# Mutating a minibinder against a Nudix hydrolase domain protein

The target is a Nudix hydrolase domain-containing protein from unclassified Candidatus Izimaplasma, and the binder has 82 residues. All structures and binding effects here come from computation, not measurement.

Target: MEDIMELFYDGVTKDSINKENMRVACRGIVKKDGLYLMVHLKKTDIYTFPGGGIFEGESLDECAKREVLEETGIKVKALKLKISVTEYFIDSTWTNHYFTCEIDDENNVQDLTDEEKELELEVVWKSEEEIFDIFENNMTLHEQGPQVHKREFFGFINSL

Starting binder: MDLDFLTEEEKELFEEFKKLVEENFDEAKKMLGIDDDAEPTEEIVAFFFMNGVMMQSNPKFAKVMSDPKYQPLRRLMIRELK

Modelled complex:
Amino acid sequence: MEDIMELFYDGVTKDSINKENMRVACRGIVKKDGLYLMVHLKKTDIYTFPGGGIFEGESLDECAKREVLEETGIKVKALKLKISVTEYFIDSTWTNHYFTCEIDDENNVQDLTDEEKELELEVVWKSEEEIFDIFENNMTLHEQGPQVHKREFFGFINSL
Amino acid sequence: MDLDFLTEEEKELFEEFKKLVEENFDEAKKMLGIDDDAEPTEEIVAFFFMNGVMMQSNPKFAKVMSDPKYQPLRRLMIRELK
Repeated sequence: MEDIMELFYDGVTKDSINKENMRVACRGIVKKDGLYLMVHLKKTDIYTFPGGGIFEGESLDECAKREVLEETGIKVKALKLKISVTEYFIDSTWTNHYFTCEIDDENNVQDLTDEEKELELEVVWKSEEEIFDIFENNMTLHEQGPQVHKREFFGFINSL
Repeated sequence: MDLDFLTEEEKELFEEFKKLVEENFDEAKKMLGIDDDAEPTEEIVAFFFMNGVMMQSNPKFAKVMSDPKYQPLRRLMIRELK
């Protein structure tokens, strides 16, 4: 149970899980000098740990490494899977895998998608107290932001 | 579960949250997909509190999780029990 969590929304039960629209993402939690690496989507005021959707044929580790590099310009190593969170919605199923990681190399450039550029993704470093403040107050400019922040907070506290 | 690290005031706040979980336990069980005959143990209540479970789906939980008086207790419990 501590390594896997399932959350059922919208009246979904074990018998009604959507198996056709299943999405998998991987996220890297990186700590440096007491601060945690995060990304801030300024247009929506949503914070996440760096991460994103898995590609076909990609391992979970490869996904986390790639997404952290693409979003932040940081190469990571020593990935350790801490918690997987699966959320069941009426028309989709979402799994996020959270890894703790170490910095391997910071001398790279971001490779942001068009959507990330449009949302004005910026890399930020936040203390534990700042992370609690961000996620406990749960203020965003997007209707899905509070749900994203709740999932990210769950990933964070179970990775400590 | 051992909550002896809490002050009496903190225990009173946690008891308020425990009542909220108990009053809404049928809904809580559905969100976690746990057995219909499960009881709201102290471990389950603490899990809901620390993780902010049901915050978006139930306004009473949202009120507690965003209330400044509960935030220090939640952070303390996360640090002591994780």

The binder's fifth helix lays R74, R75 and R79 against an acidic target patch (E128, E129, D133, E136), with I78 on nearby hydrophobic residues. Binder M31 and F47 meet a target strand, while binder N51 and K82 hydrogen-bond to target N158.

Each mutant is made from the best binder so far, called the reference, and compared with it.

## Mutant 1

Problem. Loop residue G52 has no steady contact, Q56 grazes target P146, Q147 and K150, and Q71 rests on target E136. Would I regret ordering G52D+Q56S+Q71K?

Solution. Not really; predicted binding is about unchanged, and the reference stays. D52 forms a salt bridge with target K150, and K71 hydrogen-bonds to target N137. Binder R79 loses its bridge to target E129, perhaps offsetting these gains.

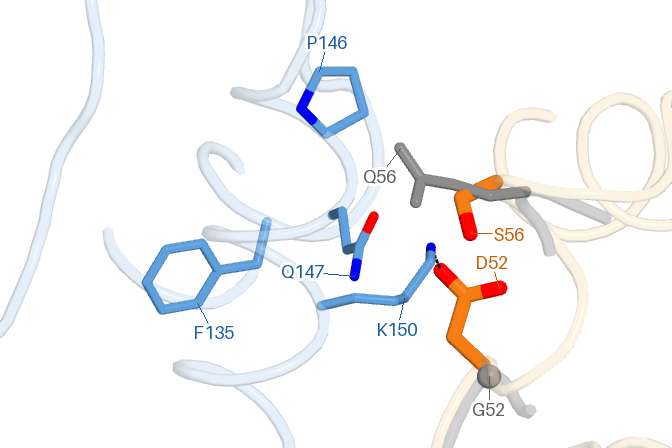
Q56S and G52D near target P146, Q147 and K150, with old side chains gray, new ones orange and target residues blue. Only one of the repeated predictions is pictured each time, with dashes for its possible hydrogen bonds; only those that persist from model to model count as bonds in the text.

## Mutant 2

Problem. L32 brushes the target strand, R74 contacts target E136 and F153, and I78 packs against target F132 and I157. Where does L32E+R74Y+I78E stand?

Solution. Far behind the reference in predicted binding, with no reliable pose. Losing R74's salt bridge or putting charge on a hydrophobic patch could each be responsible.

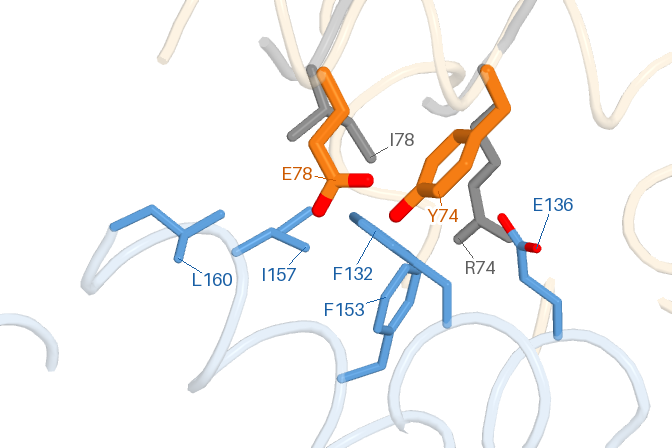
I78E and R74Y overlaid on the reference pose, near target F132, E136, F153 and I157.

## Mutant 3

Problem. M31 pairs its backbone with target F8 and touches target Y9, Q56 grazes target K150, and R74 bridges to target E136. Does M31L+Q56N+R74M lose or gain affinity?

Solution. It loses a great deal of predicted affinity, and its placement is uncertain. Methionine cannot replace arginine's charge, though the other mutations may contribute.

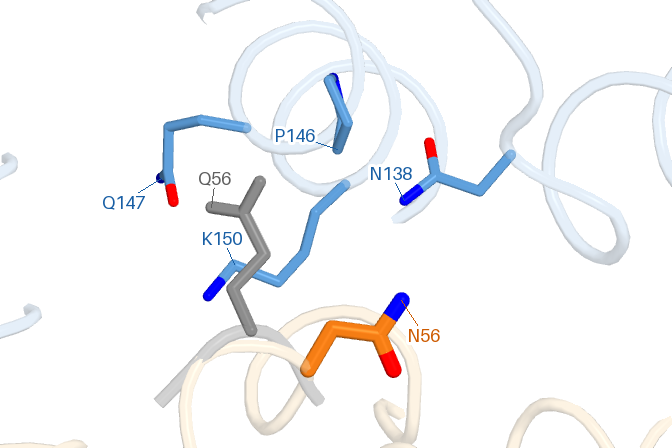
Q56N overlaid on the reference pose, near target P146, Q147 and K150.

## Mutant 4

Problem. M55 has no steady contact, R74 bridges to target E136, and R75 to target E129, D133 and E136. Does M55Y+R74W+R75Y bind more tightly?

Solution. No; modelled binding is much weaker, without a dependable pose. Bulky, neutral rings probably suit the acidic patch poorly.

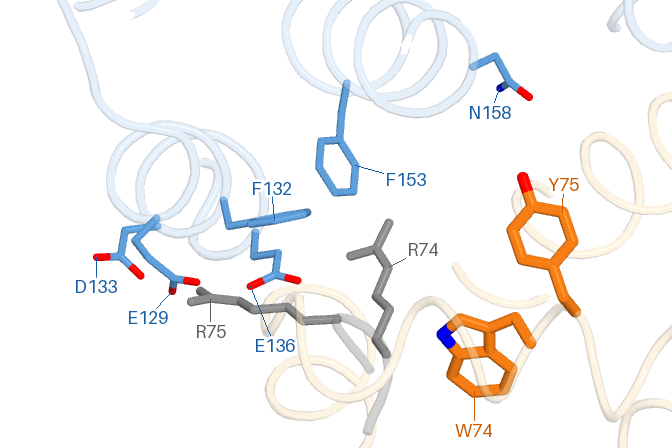
R75Y and R74W overlaid on the reference pose, near target E129, D133, E136 and F153.

## Mutant 5

Problem. G33's backbone hydrogen-bonds to target K14, R75 engages three target carboxylates, and K82 bonds to target N158. Would I regret ordering G33F+R75V+K82L?

Solution. Probably; predicted binding gets far worse, and no convincing complex emerges. Two positive charges and a flexible loop glycine go together, so the cause is unresolved.

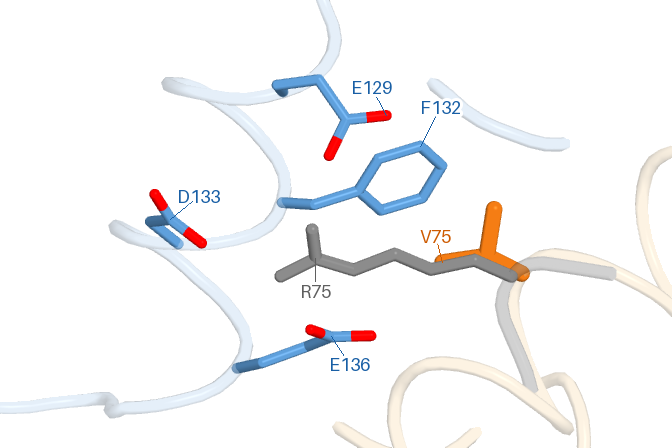
R75V overlaid on the reference pose, near target E129, F132, D133 and E136.

## Mutant 6

Problem. M55 lacks a steady partner, Q71 touches target E136, and I78 touches target F132 and I157. Where does M55L+Q71E+I78V stand?

Solution. Far behind in the prediction, with its position unresolved. E71 may repel target E136, and the smaller valine may underfill the hydrophobic patch.

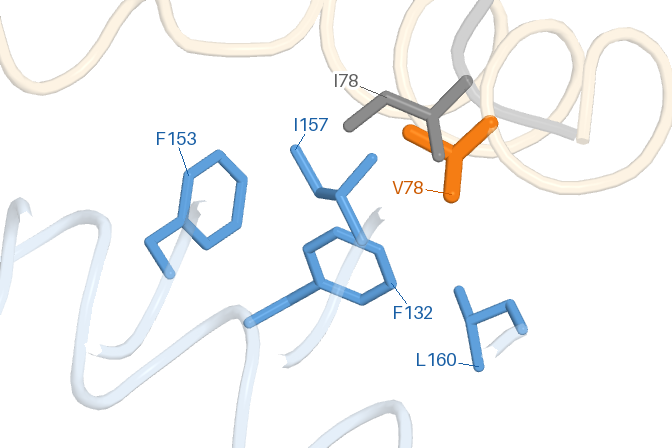
I78V near target F132, F153, I157 and L160.

## Mutant 7

Problem. M65 brushes target E136, R75 pairs with the acidic patch, and I78 covers target F132 and I157. Does M65P+R75Y+I78L lose or gain affinity?

Solution. Computed affinity falls steeply, and no pose is trustworthy. Proline may disrupt the fourth helix, while tyrosine cannot form R75's salt bridges.

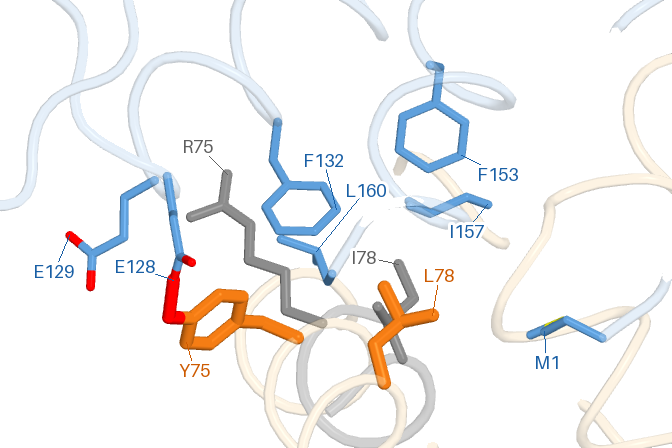
R75Y and I78L near target E129, F132, F153 and I157.

## Mutant 8

Problem. K82, the binder's last residue, hydrogen-bonds to target N158. Does K82L bind more tightly?

Solution. No; predicted binding is much weaker, with no settled pose. This mutation could alone account for mutant 5. Leucine lacks lysine's charge and hydrogen-bond donor, and either might matter.

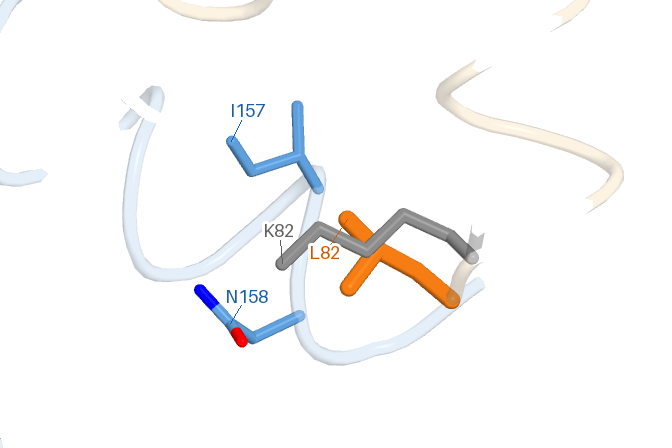
K82L near target I157 and N158.

## Mutant 9

Problem. M50, in the second helix, lightly touches target F153 and I157. Would I regret ordering M50E?

Solution. Probably; predicted binding gets worse. E50 grazes only target F153, and binder G33 loses its bond to target K14, although binder M54 and Q71 gain contacts. A carboxylate likely fits these hydrophobic surroundings poorly.

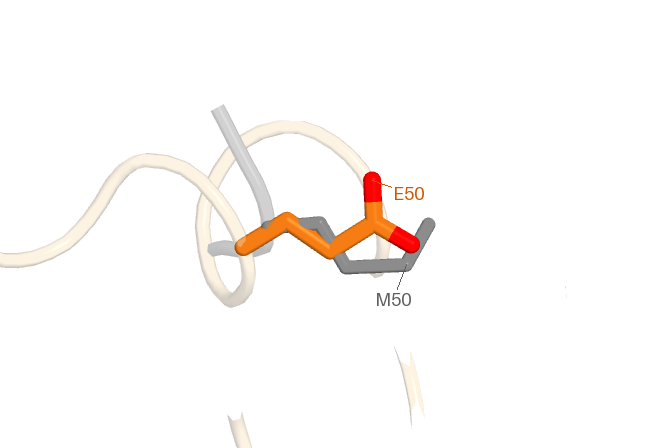
M50E, with no target residue close enough to draw.

## Mutant 10

Problem. F47 packs against target M5, R75 binds the acidic patch, and I78 meets target F132 and I157. Where does F47Y+R75K+I78G stand?

Solution. Far behind in modelled binding, lacking a credible pose. Glycine removes I78's packing and may loosen the helix, but the added hydroxyl or lysine's fewer hydrogen-bond donors could also matter.

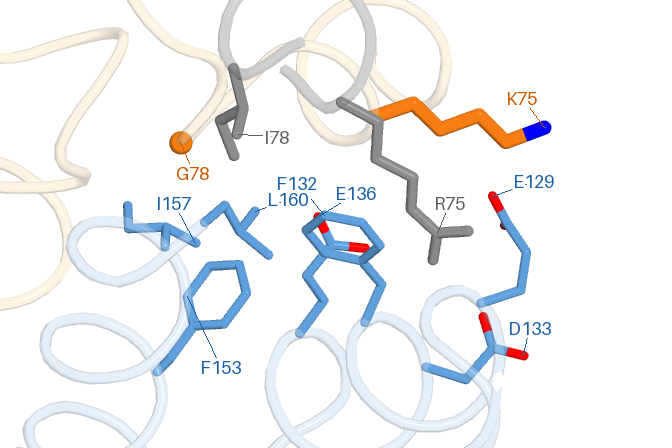
R75K and I78G overlaid on the reference pose, near target E129, F132, D133 and I157.

## Mutant 11

Problem. Q56 grazes target K150, P59 has no steady contact, and Q71 rests on target E136. Does Q56D+P59Q+Q71R lose or gain affinity?

Solution. Neither, by prediction, so the reference stays. D56 bridges to target K150, and R71 hydrogen-bonds to target N137 and the E136 backbone. Such polar contacts may only repay the cost of displacing water.

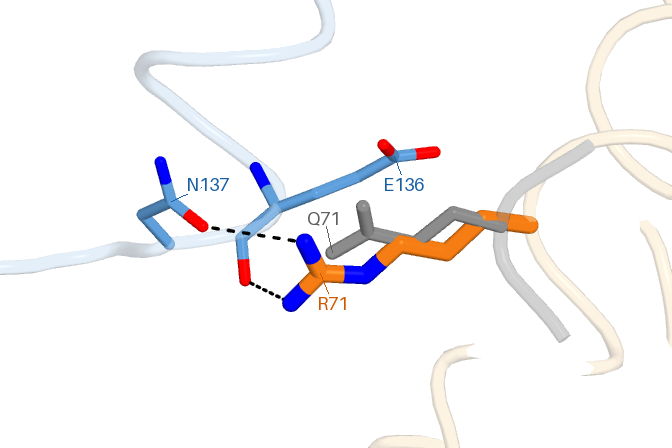
Q71R near target E136 and N137.

## Mutant 12

Problem. G52 and P72 have no steady contacts, and Q56 brushes target P146, Q147 and K150. Does G52D+Q56S+P72K bind more tightly?

Solution. Yes, it is predicted to, and it becomes the reference. S56 and the binder's V53 backbone hydrogen-bond to target K150, which D52 only grazes. K72 makes no steady contact. Mutant 1 shares G52D+Q56S, so the difference lies in gaining K72, keeping Q71, or both. Lysine may favor the helix or complement the acidic patch from a distance.

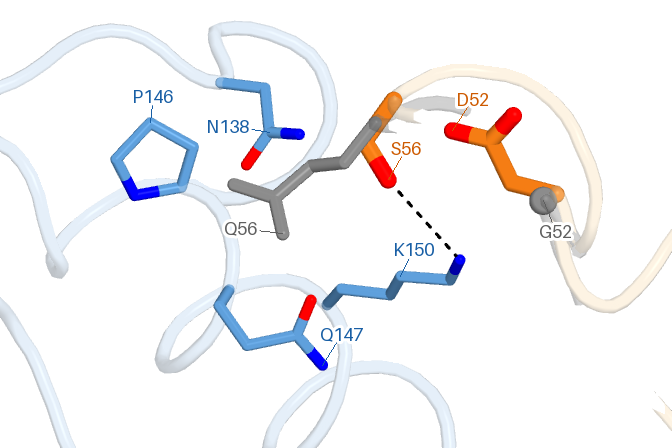
Q56S and G52D near target P146, Q147 and K150.

## Mutant 13

Problem. R74 packs against target F153 and E136, forming a salt bridge with the latter. Would I regret ordering R74M?

Solution. Probably; predicted binding gets far worse. The binder shifts, M74 lands on target F154, and binder M31, F47 and N51 lose contacts. Arginine seems to hold the pose in register, which may also explain mutants 2, 3 and 4.

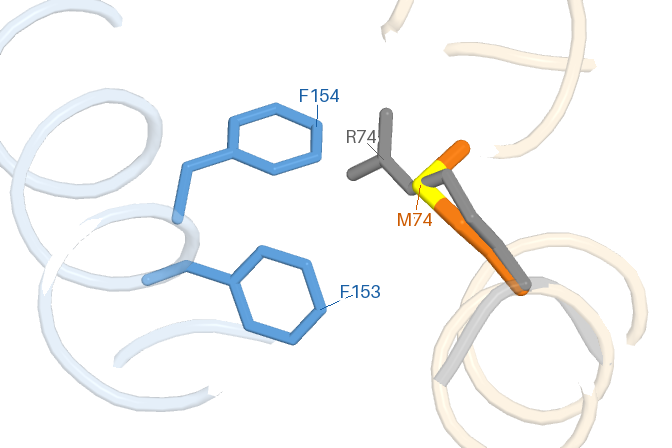
R74M near target F153 and F154, with the old binder overlaid on the new pose.

## Mutant 14

Problem. M50 brushes target F153 and I157, while R74 and R75 bridge to the acidic patch. Where does M50F+R74Y+R75K stand?

Solution. Far behind in the prediction, with no clear docking position. Losing R74 may suffice, so this says little about F50 or K75.

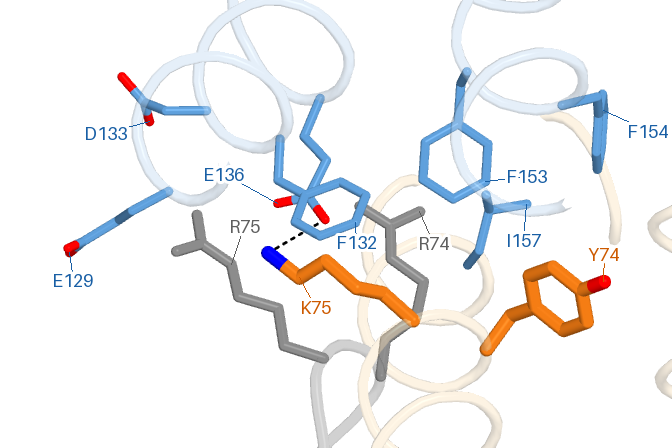
R75K and R74Y near target E129, D133, E136 and F153.

## Mutant 15

Problem. M31, in the first helix, bonds backbone to backbone with target F8 and packs against target Y9. Does M31F lose or gain affinity?

Solution. Neither; computed affinity is about level, and M31 stays. F31 keeps the backbone bond and packs against target L7, F8 and Y9. Binder D52 gains contact with target F153, but binder V53 loses its bond to target K150, a seemingly even trade.

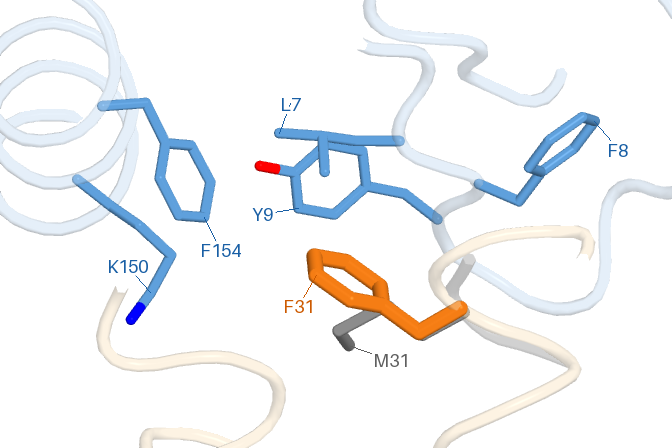
M31F near target L7, F8 and Y9.

## Mutant 16

Problem. In the current reference, K82 has no steady target contact. Does K82L bind more tightly here?

Solution. No; predicted binding is again much weaker, and the pose is uncertain. A lost hydrogen bond cannot explain both this and mutant 8. Overall charge may matter, but the contacts do not settle it.

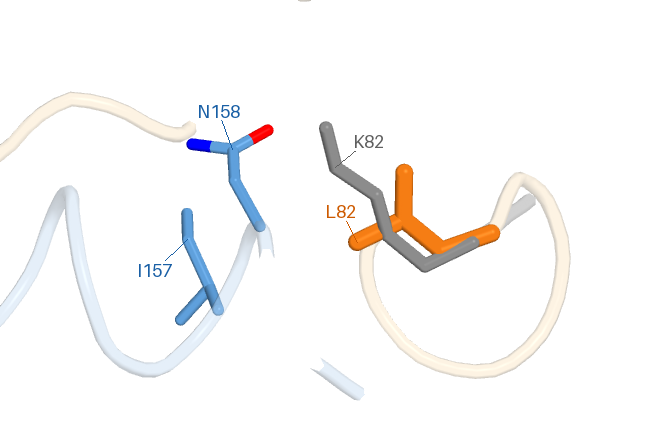
K82L overlaid on the reference pose, near target I157 and N158.

## Mutant 17

Problem. F48, in the second helix, has no steady target contact. Would I regret ordering F48L?

Solution. No, it improves predicted binding and becomes the reference. L48 has no steady contact either, so the interface offers no direct explanation. The smaller side chain may adjust the binder's internal packing.

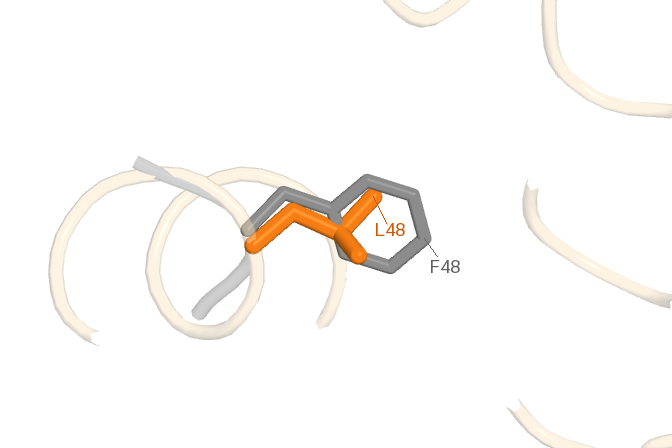
F48L, with no target residue close enough to draw.

## What this target wants

The best design carries F48L+G52D+Q56S+P72K. Its predicted binding is far better than the start's, and its interface is modelled with confidence.

Final binder: MDLDFLTEEEKELFEEFKKLVEENFDEAKKMLGIDDDAEPTEEIVAFLFMNDVMMSSNPKFAKVMSDPKYQKLRRLMIRELK

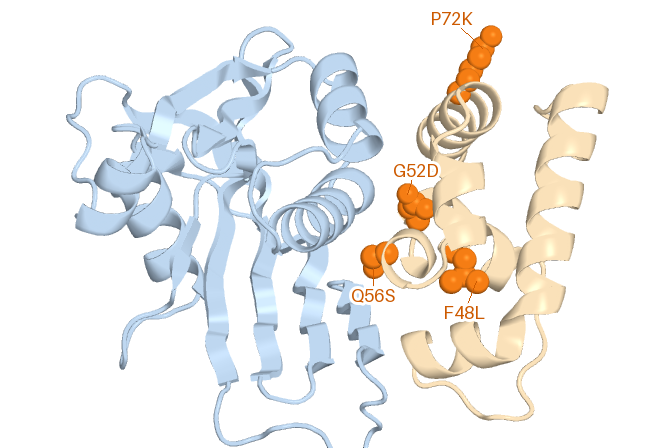
The final complex, with the target pale blue, the binder pale orange and the changed side chains as orange spheres.

The predictions favor binder arginines at 74, 75 and 79, with R74 on target F153 and the other two bridging the acidic patch, plus isoleucine at 78 against target F132 and I157. The evidence is strongest for R74 and for lysine at 82, whose single replacements are very costly. R75 and I78 are mutated only in combinations, and R79 never.

Elsewhere, the modelled interface uses methionine or phenylalanine at 31 and phenylalanine at 47 against the target strand, N51 against target F154, I157 and N158, and Q71 against target E136. Binder S56 and the V53 backbone hydrogen-bond to target K150. Leucine at 48 is favored, as is K72 alongside D52 and S56, although neither touches the target steadily.

The predictions argue against stripping positive charge from the fifth helix or the C-terminus, placing glutamate at 50, and assuming that extra contacts mean tighter binding.